The target is a YkgJ family cysteine cluster protein from Nitrospirota.

Target sequence: MTLLNLLNYELSWHDREKWDKAIHLLKIFLSAHHEEIAHVRDLARIIRFRIDEIDAFIQQNTSIVCPHCERVCCINRHGYYDYEDLIYIHTLGLKPPIYKEDLSDADPCQFLSEFGCTIQRAVRPFRCNWYFCNALLEHIEQGPAKPYRTFIRQLDEILELRKEMLDEFFRILKTNFLHSLSS

Starting binder: MKKLKKKIEKVKDFQAEVLLLYLARQGIESAAPYLEEIIEYLKKMGYSDEEIDELLDEAVDYYLNGDED

Structure prediction before any mutation:
């Protein structure tokens, strides 16, 4: 294996071997290049802080809507991790949830309990911070405009930082792959 | 991005605005799973096929070229 596999890695939640391999290779790379990825880590930490800032808006709306909802909106299809999520989580030094086999896309999310989501905000798929069900969307759109305009602005800032973090990670990964070819 | 953000704000549909920002910031490959939803939300808000195509193209162009203003 090598850095080439990380550059071209295709991650599928329904493929345990690819999932386990992606995590293994990512941990090795981040450990081997700890000092080189310092800026990637700094950006990830800023993103984590900014996501914590939008959490209040999310919780305020979910606490009102979700207790009265008859349809489960957190389903597995909406909560699968992608490779970019694994980069973020592992860069923070956090541990993603253990892979589970035999999940159905339409079933309630593996992390959903009677008390809501069971995993901390920092290890949730990025999508879970901004992709909302119709009931929640309707509630947000019926509420005051200023809070949701603030959320959209905050999310745009997070998206910009996330792009910067990922670009830097892949630049470092690509540079190290090219260096390994000449050595 | 100021001009694109004002166009996105005029959509006045929370999820469409978020998904369009996601497209503009993360690119077409990352946003591909959501493209049908963006189109559906924009049609619901009264956008024509031509207006939708123009808005999506503008978001993709921003991702590729950044703010050239």
């Amino acid at each position: 294996m090598t850095l080439l596999n990380l550059l071209n890695y295709e991650l599928s939640w329904h493929d345990r071997e690819k999932w386990d391999k992606a995590i293994h290779l990512l941990k090795i790379f981040l450990s081997a290049h700890h000092e080189e990825i310092a800026h990637v880590r700094d950006l990830a930490r800023i993103i984590r802080f900014r996501i914590d800032e939008i959490d209040a808006f999310i919780q305020q709306n979910t606490s009102i809507v979700c207790p009265h909802c008859e349809r489960v909106c957190c389903i597995n299809r909406h909560g699968y991790y992608d490779y970019e999520d694994l980069i973020y989580i592992h860069t923070l030094g956090l541990k993603p949830p253990i892979y589970k086999e035999d999940l159905s896309d339409a079933d309630p999310c593996q992390f959903l309990s009677e008390f809501g989501c069971t995993i901390q905000r920092a290890v949730r798929p990025f999508r879970c911070n901004w992709y909302f069900c119709n009931a929640l969307l309707e509630h947000i759109e019926q509420g005051p405009a200023k809070p949701y305009r603030t959320f959209i602005r905050q999310l745009d800032e997070i998206l910009e930082l996330r792009k910067e973090m990922l670009d830097e990670f892949f630049r470092i990964l690509k540079t190290n792959f090219l260096h390994s070819l000449s050595s | 991005m100021k001009k694109l953000k004002k166009k996105i704000e005029k959509v006045k549909d929370f999820q469409a605005e978020v998904l369009l920002l996601y497209l503009a910031r993360q690119g077409i490959e990352s946003a591909a799973p959501y493209l049908e939803e963006i189109i559906e939300y924009l049609k619901k808000m009264g956008y024509s096929d031509e207006e939708i195509d123009e808005l999506l193209d503008e978001a993709v162009d921003y991702y590729l070229n950044g703010d050239e203003d």

All structures and effects on binding here are computed, and none has been tested by experiment.

## Variant 1

Problem: Binder Q15 rests against target L137. Is the Q15M variant predicted to outperform the starting design at binding?

Solution: No, it underperforms badly, and no reliable bound arrangement emerges. Methionine lacks glutamine's polar amide, but the original contact does not explain so large a loss.

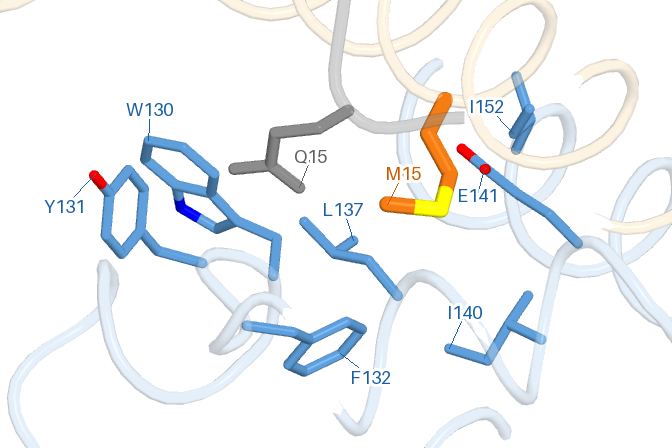
Q15M overlaid on the earlier pose near target W130, Y131 and L137, with the old side chain gray, the new one orange and target residues blue. Throughout, dashed lines are the polar contacts of just the one model drawn; the text counts only contacts that most of the models share.

## Variant 2

Problem: Binder F14 nestles among target F132, L137, I140, E141, Y148, F151 and I152, while binder E37 hydrogen-bonds to target Y131. With F14W/E37K, would predicted binding get stronger?

Solution: No, it would weaken sharply, leaving the binder's placement uncertain. Tryptophan may be too bulky for this pocket, though the charge reversal at position 37 could also contribute.

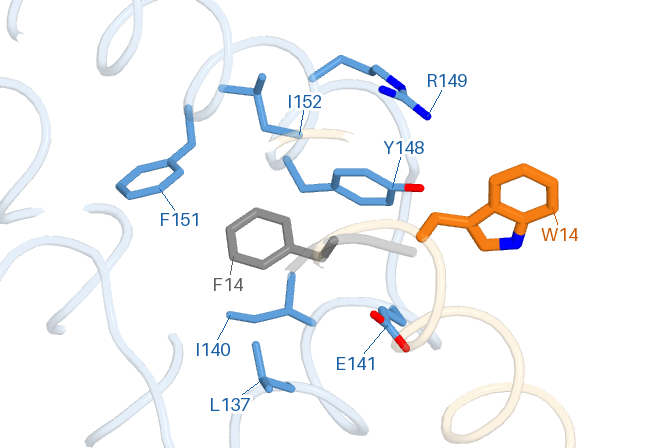
F14W overlaid on the earlier pose near target L137, I140 and Y148.

## Variant 3

Problem: Binder Q26 touches target L159 and hydrogen-bonds to its backbone. Does Q26M make this a weaker binder in the model?

Solution: Not weaker; stronger, in fact. Methionine gives up the hydrogen bond but lies against target L159, R162 and K163. Its flexible, nonpolar side chain probably suits the leucine and the hydrocarbon stems of the two basic residues. Q26M is carried forward as the running best.

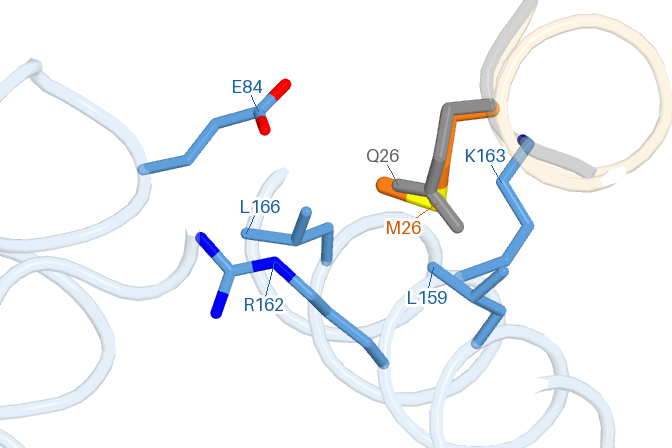
Q26M near target L159, R162 and K163.

## Variant 4

Problem: Binder E17 forms a salt bridge with target R149, hydrogen-bonds to Y148 and touches I152. Is E17R expected to outperform the running best?

Solution: No, it falls far short. Arginine still touches Y148 and I152, but both polar links vanish, as does binder E9's salt bridge to R149. A positive charge beside R149 is the likely trouble.

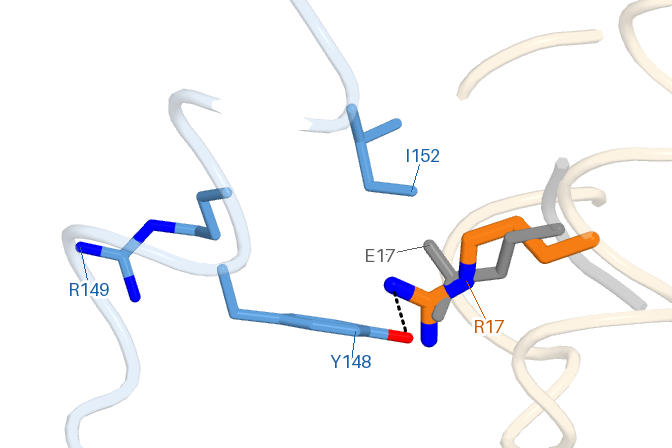
E17R near target Y148, R149 and I152.

## Variant 5

Problem: Binder L21 touches target D156, and binder M26 covers target L159, R162 and K163. If the binder carried L21M/M26E, would modeled binding strengthen?

Solution: No, it would weaken greatly. M21 adds contact with target I152, and E26 trades its packing for a salt bridge with R162. Binder Y22 and Y63 also lose contacts. Nonpolar coverage may matter more than charge pairing here, though neither change is tried alone.

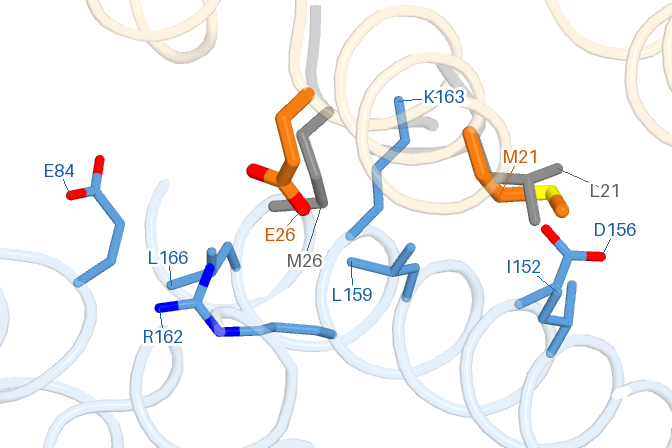
L21M/M26E near target I152, D156, L159 and R162.

## Variant 6

Problem: Binder F14 fills the pocket around target L137 and Y148, and binder E17 pairs with target R149. Does F14L/E17R weaken predicted binding?

Solution: Yes, it is a weaker binder. Leucine keeps part of the pocket, while R17 only grazes Y148 and both salt bridges to R149 disappear. The loss is milder than with E17R alone, suggesting that leucine offsets some harm.

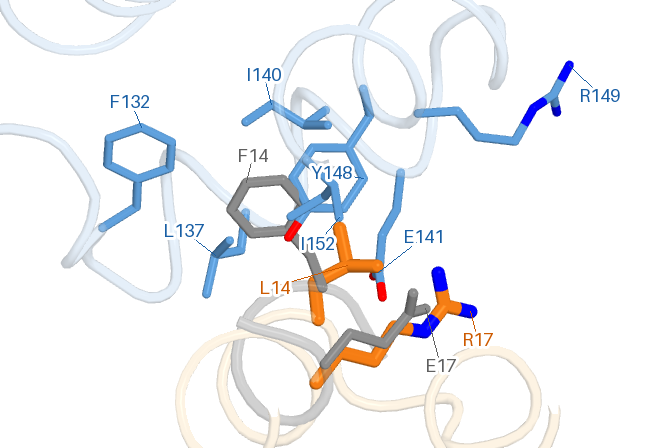
F14L/E17R near target L137, Y148 and R149.

## Variant 7

Problem: Binder F14 and E17 again engage the target's pocket and R149, respectively. Does F14L/E17V outperform the running best in the model?

Solution: No, it does far worse, with no dependable docking position. Valine can form neither of glutamate's polar links, so merely avoiding a positive charge at position 17 seems insufficient.

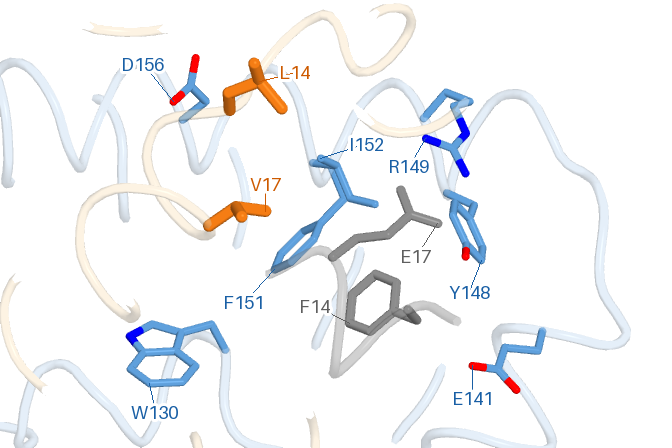
F14L/E17V overlaid on the earlier pose near target Y148, R149 and I152.

## Variant 8

Problem: Binder Q15 touches target L137, and binder Y34 lies against target W130 and Y131. Would Q15R/Y34G strengthen computed binding?

Solution: No, it would weaken considerably. R15 hydrogen-bonds to target Y131 and the F132 backbone, but G34 makes no lasting contact, and binder Y22 loses W130. Glycine removes an aromatic ring and tends to loosen helices, which may outweigh the new bonds.

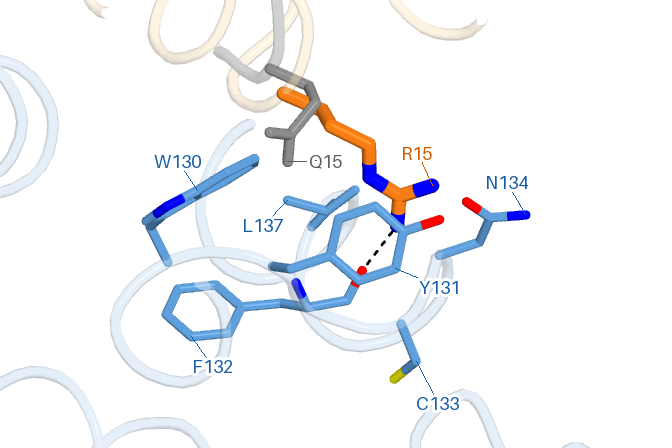
Q15R near target Y131, F132 and L137.

## Variant 9

Problem: Binder F14 occupies the pocket around target L137 and Y148, while binder I28 has no regular target contact. Is F14L/I28P predicted to make a weaker binder?

Solution: No, a stronger one. L14 no longer reaches target F132, F151 or I152, but still meets L137, I140, E141 and Y148 and keeps its backbone hydrogen bonds. P28 stays off the interface, and binder Y63 gains a hydrogen bond to target K163. Leucine may fit more easily, or proline may steady the start of the third helix. Both changes join the running best.

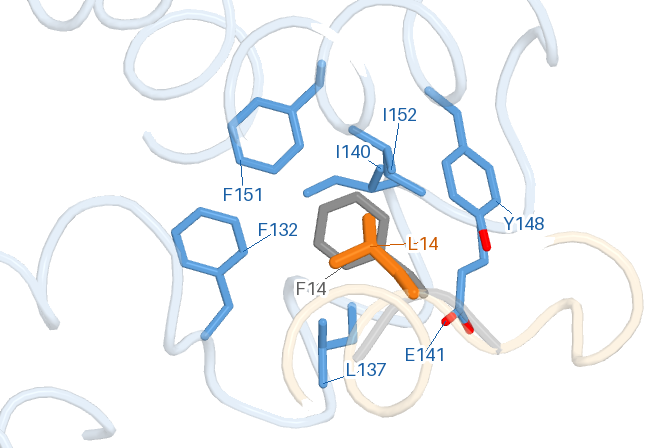
F14L near target L137, I140, E141 and Y148.

## Variant 10

Problem: Binder E17 pairs with target R149, and binder V18 sits against target W130 and L155. Is E17R/V18L predicted to beat the running best?

Solution: No, it underperforms. R17 hydrogen-bonds to target Y148 but cannot supply the salt bridge, and L18 leaves W130 and L155 for I152. The missing acid is again a likely cause, perhaps compounded by the shifted packing.

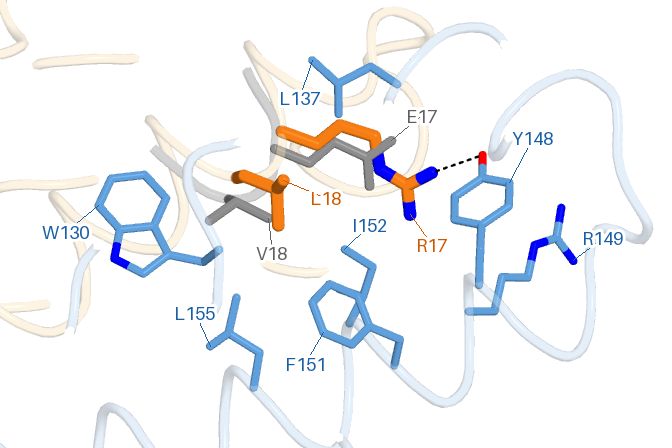
E17R/V18L near target W130, Y148, R149 and I152.

## Variant 11

Problem: Binder Y62 has no persistent contact with the target. If the binder carried Y62F, would its expected binding get stronger?

Solution: No, it would stay about the same. Phenylalanine also stays clear of the target, so the missing hydroxyl probably matters little. The running best keeps Y62.

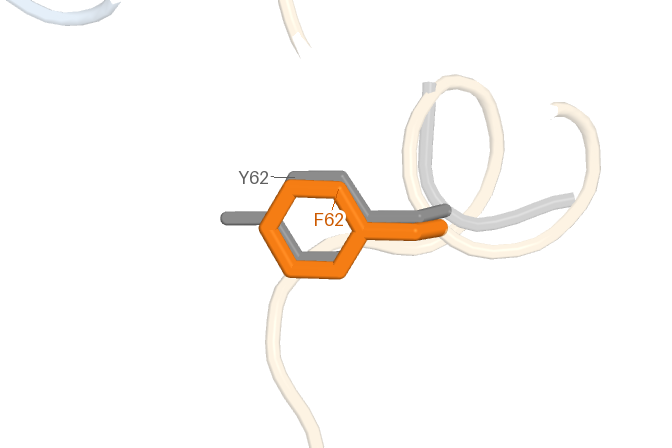
Y62F, with no target residue near enough to be drawn.

## Variant 12

Problem: Binder L14 meets target L137, I140, E141 and Y148, while binder Y34 touches target R127, W130 and Y131. Does L14E/Y34W weaken binding in the model?

Solution: Yes, severely. E14 loses I140 and its backbone hydrogen bonds, and brings a negative charge close to E141. W34 leaves W130 and Y131, touching R77 and R127. Either charge in a largely nonpolar pocket or the displaced ring could be responsible.

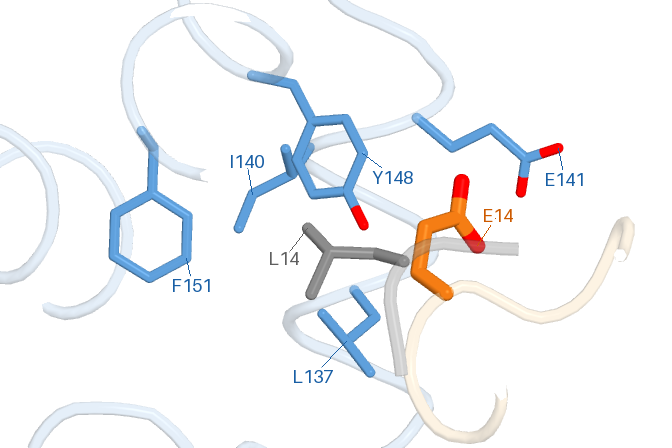
L14E near target L137, E141 and Y148.

## Variant 13

Problem: Binder L19 touches target W130, and binder Y41 just brushes target N134 and L137. Is L19F/Y41R expected to outperform the running best?

Solution: Yes, it outperforms. F19 keeps the W130 contact, binder Q15 now meets W130 too, and R41 hydrogen-bonds to N134. An aromatic partner for tryptophan and a long hydrogen-bond donor could each help, so the credit cannot be divided. Both changes are carried forward.

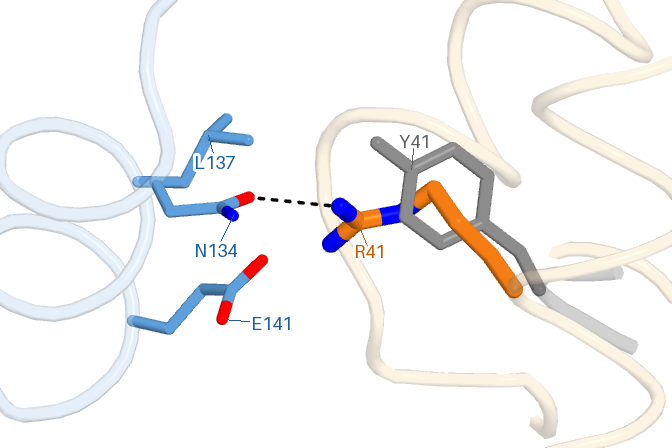
Y41R near target N134 and L137.

## Variant 14

Problem: Binder E9 contacts target R149, including through a backbone hydrogen bond, and binder V18 touches target W130 and L155. Would E9M/V18I strengthen predicted binding?

Solution: No, it would be roughly unchanged. M9 still lies against R149, without the hydrogen bond, and I18 retains W130 but not L155. Binder E17 still pairs with R149, perhaps making the acid at position 9 dispensable. Neither change is kept.

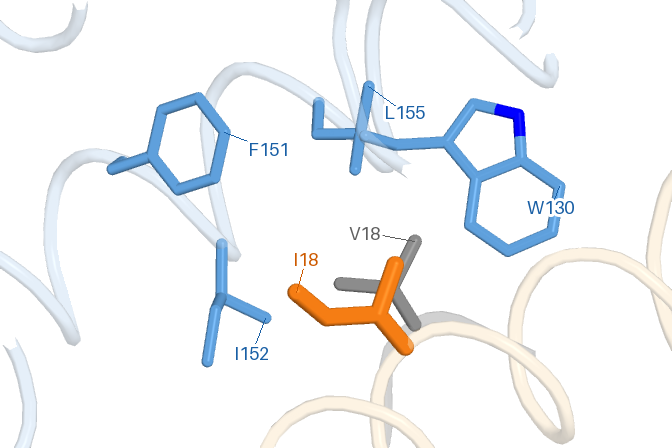
V18I near target W130 and L155.

## Variant 15

Problem: Binder K12, in a loop, only skims target Y148 and R149. Does K12W make a weaker binder in the model?

Solution: Not weaker, just equivalent. Tryptophan lies against target A145, Y148 and R149 and hydrogen-bonds to the E141 backbone, but binder Y63 loses target K163. The gains and losses may cancel, and K12 stays.

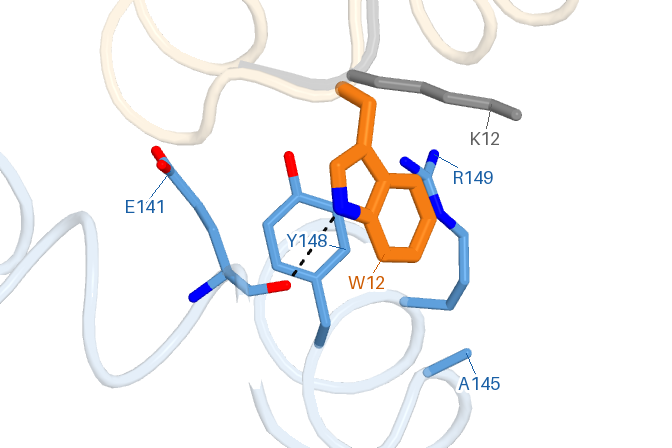
K12W near target E141, A145, Y148 and R149.

## Variant 16

Problem: Binder K5 forms a salt bridge with target D156. Is the K5H variant predicted to outperform the running best?

Solution: No, they perform alike. Histidine hydrogen-bonds to D156, so a polar partner apparently suffices without a full positive charge. The running best retains K5.

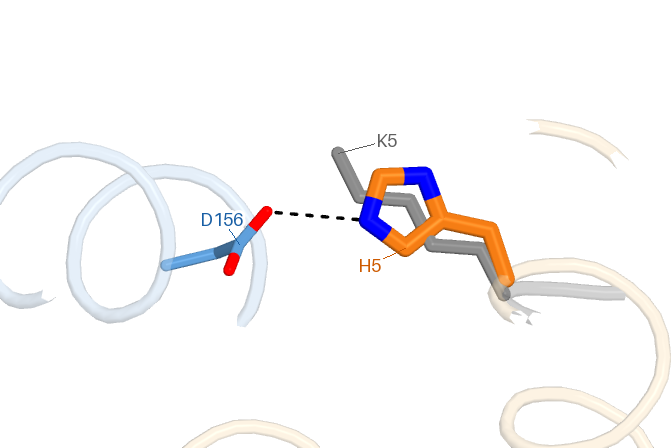
K5H near target D156.

## Variant 17

Problem: Binder L21 touches target D156, and binder E37 hydrogen-bonds to target Y131. If the binder carried L21I/E37L, would computed binding get stronger?

Solution: No, it would stay about level. I21 keeps the D156 contact, while L37 hardly reaches Y131. That hydrogen bond seems expendable, although a new one from binder Q15 to the target W130 backbone may compensate. Neither change is kept.

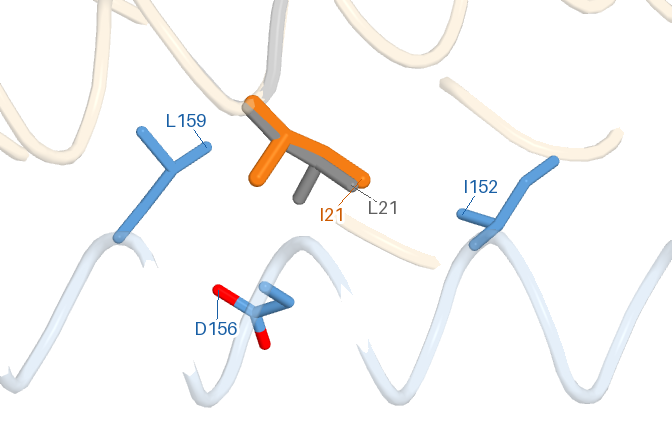
L21I near target I152, D156 and L159.

## What the predictions favor

The best design overall carries F14L/L19F/Q26M/I28P/Y41R. It has a confidently modeled interface and is predicted to bind far better than the starting design.

Final binder: MKKLKKKIEKVKDLQAEVFLLYLARMGPESAAPYLEEIIERLKKMGYSDEEIDELLDEAVDYYLNGDED

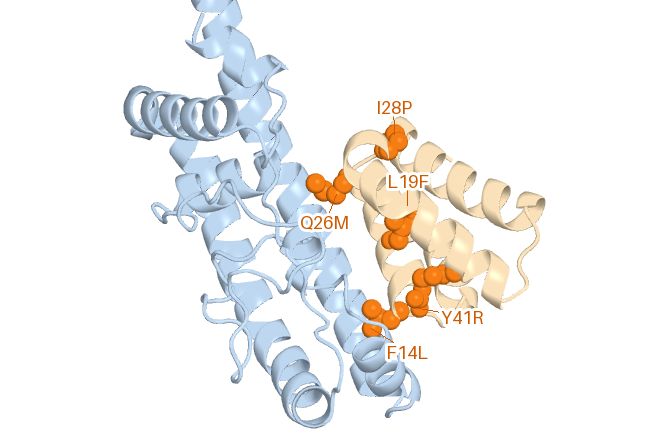
The final complex, with the target pale blue, the binder pale orange and the side chains that differ from the start as orange spheres.

The binder's second helix carries most of the interface. The predictions favor a moderately sized nonpolar residue at binder position 14, in the pocket by target L137, I140 and Y148, and glutamate at 17, facing target R149. They favor methionine at 26, against target R162 and K163, and keeping glutamine at 15.

Target W130 draws nonpolar and aromatic partners in binder V18, F19, Y22 and Y34. Binder R41 hydrogen-bonds to target N134, while binder K5 and R25 pair with target D156. F19 with R41, and L14 with P28, are supported as pairs. Binder positions 5, 9, 12 and 62 appear more forgiving.

The clearest changes to avoid are arginine at binder position 17 and methionine at 15. Tryptophan or glutamate at 14, valine at 17, glutamate at 26, and glycine or tryptophan at 34 also look unfavorable, though each is tried only alongside another change.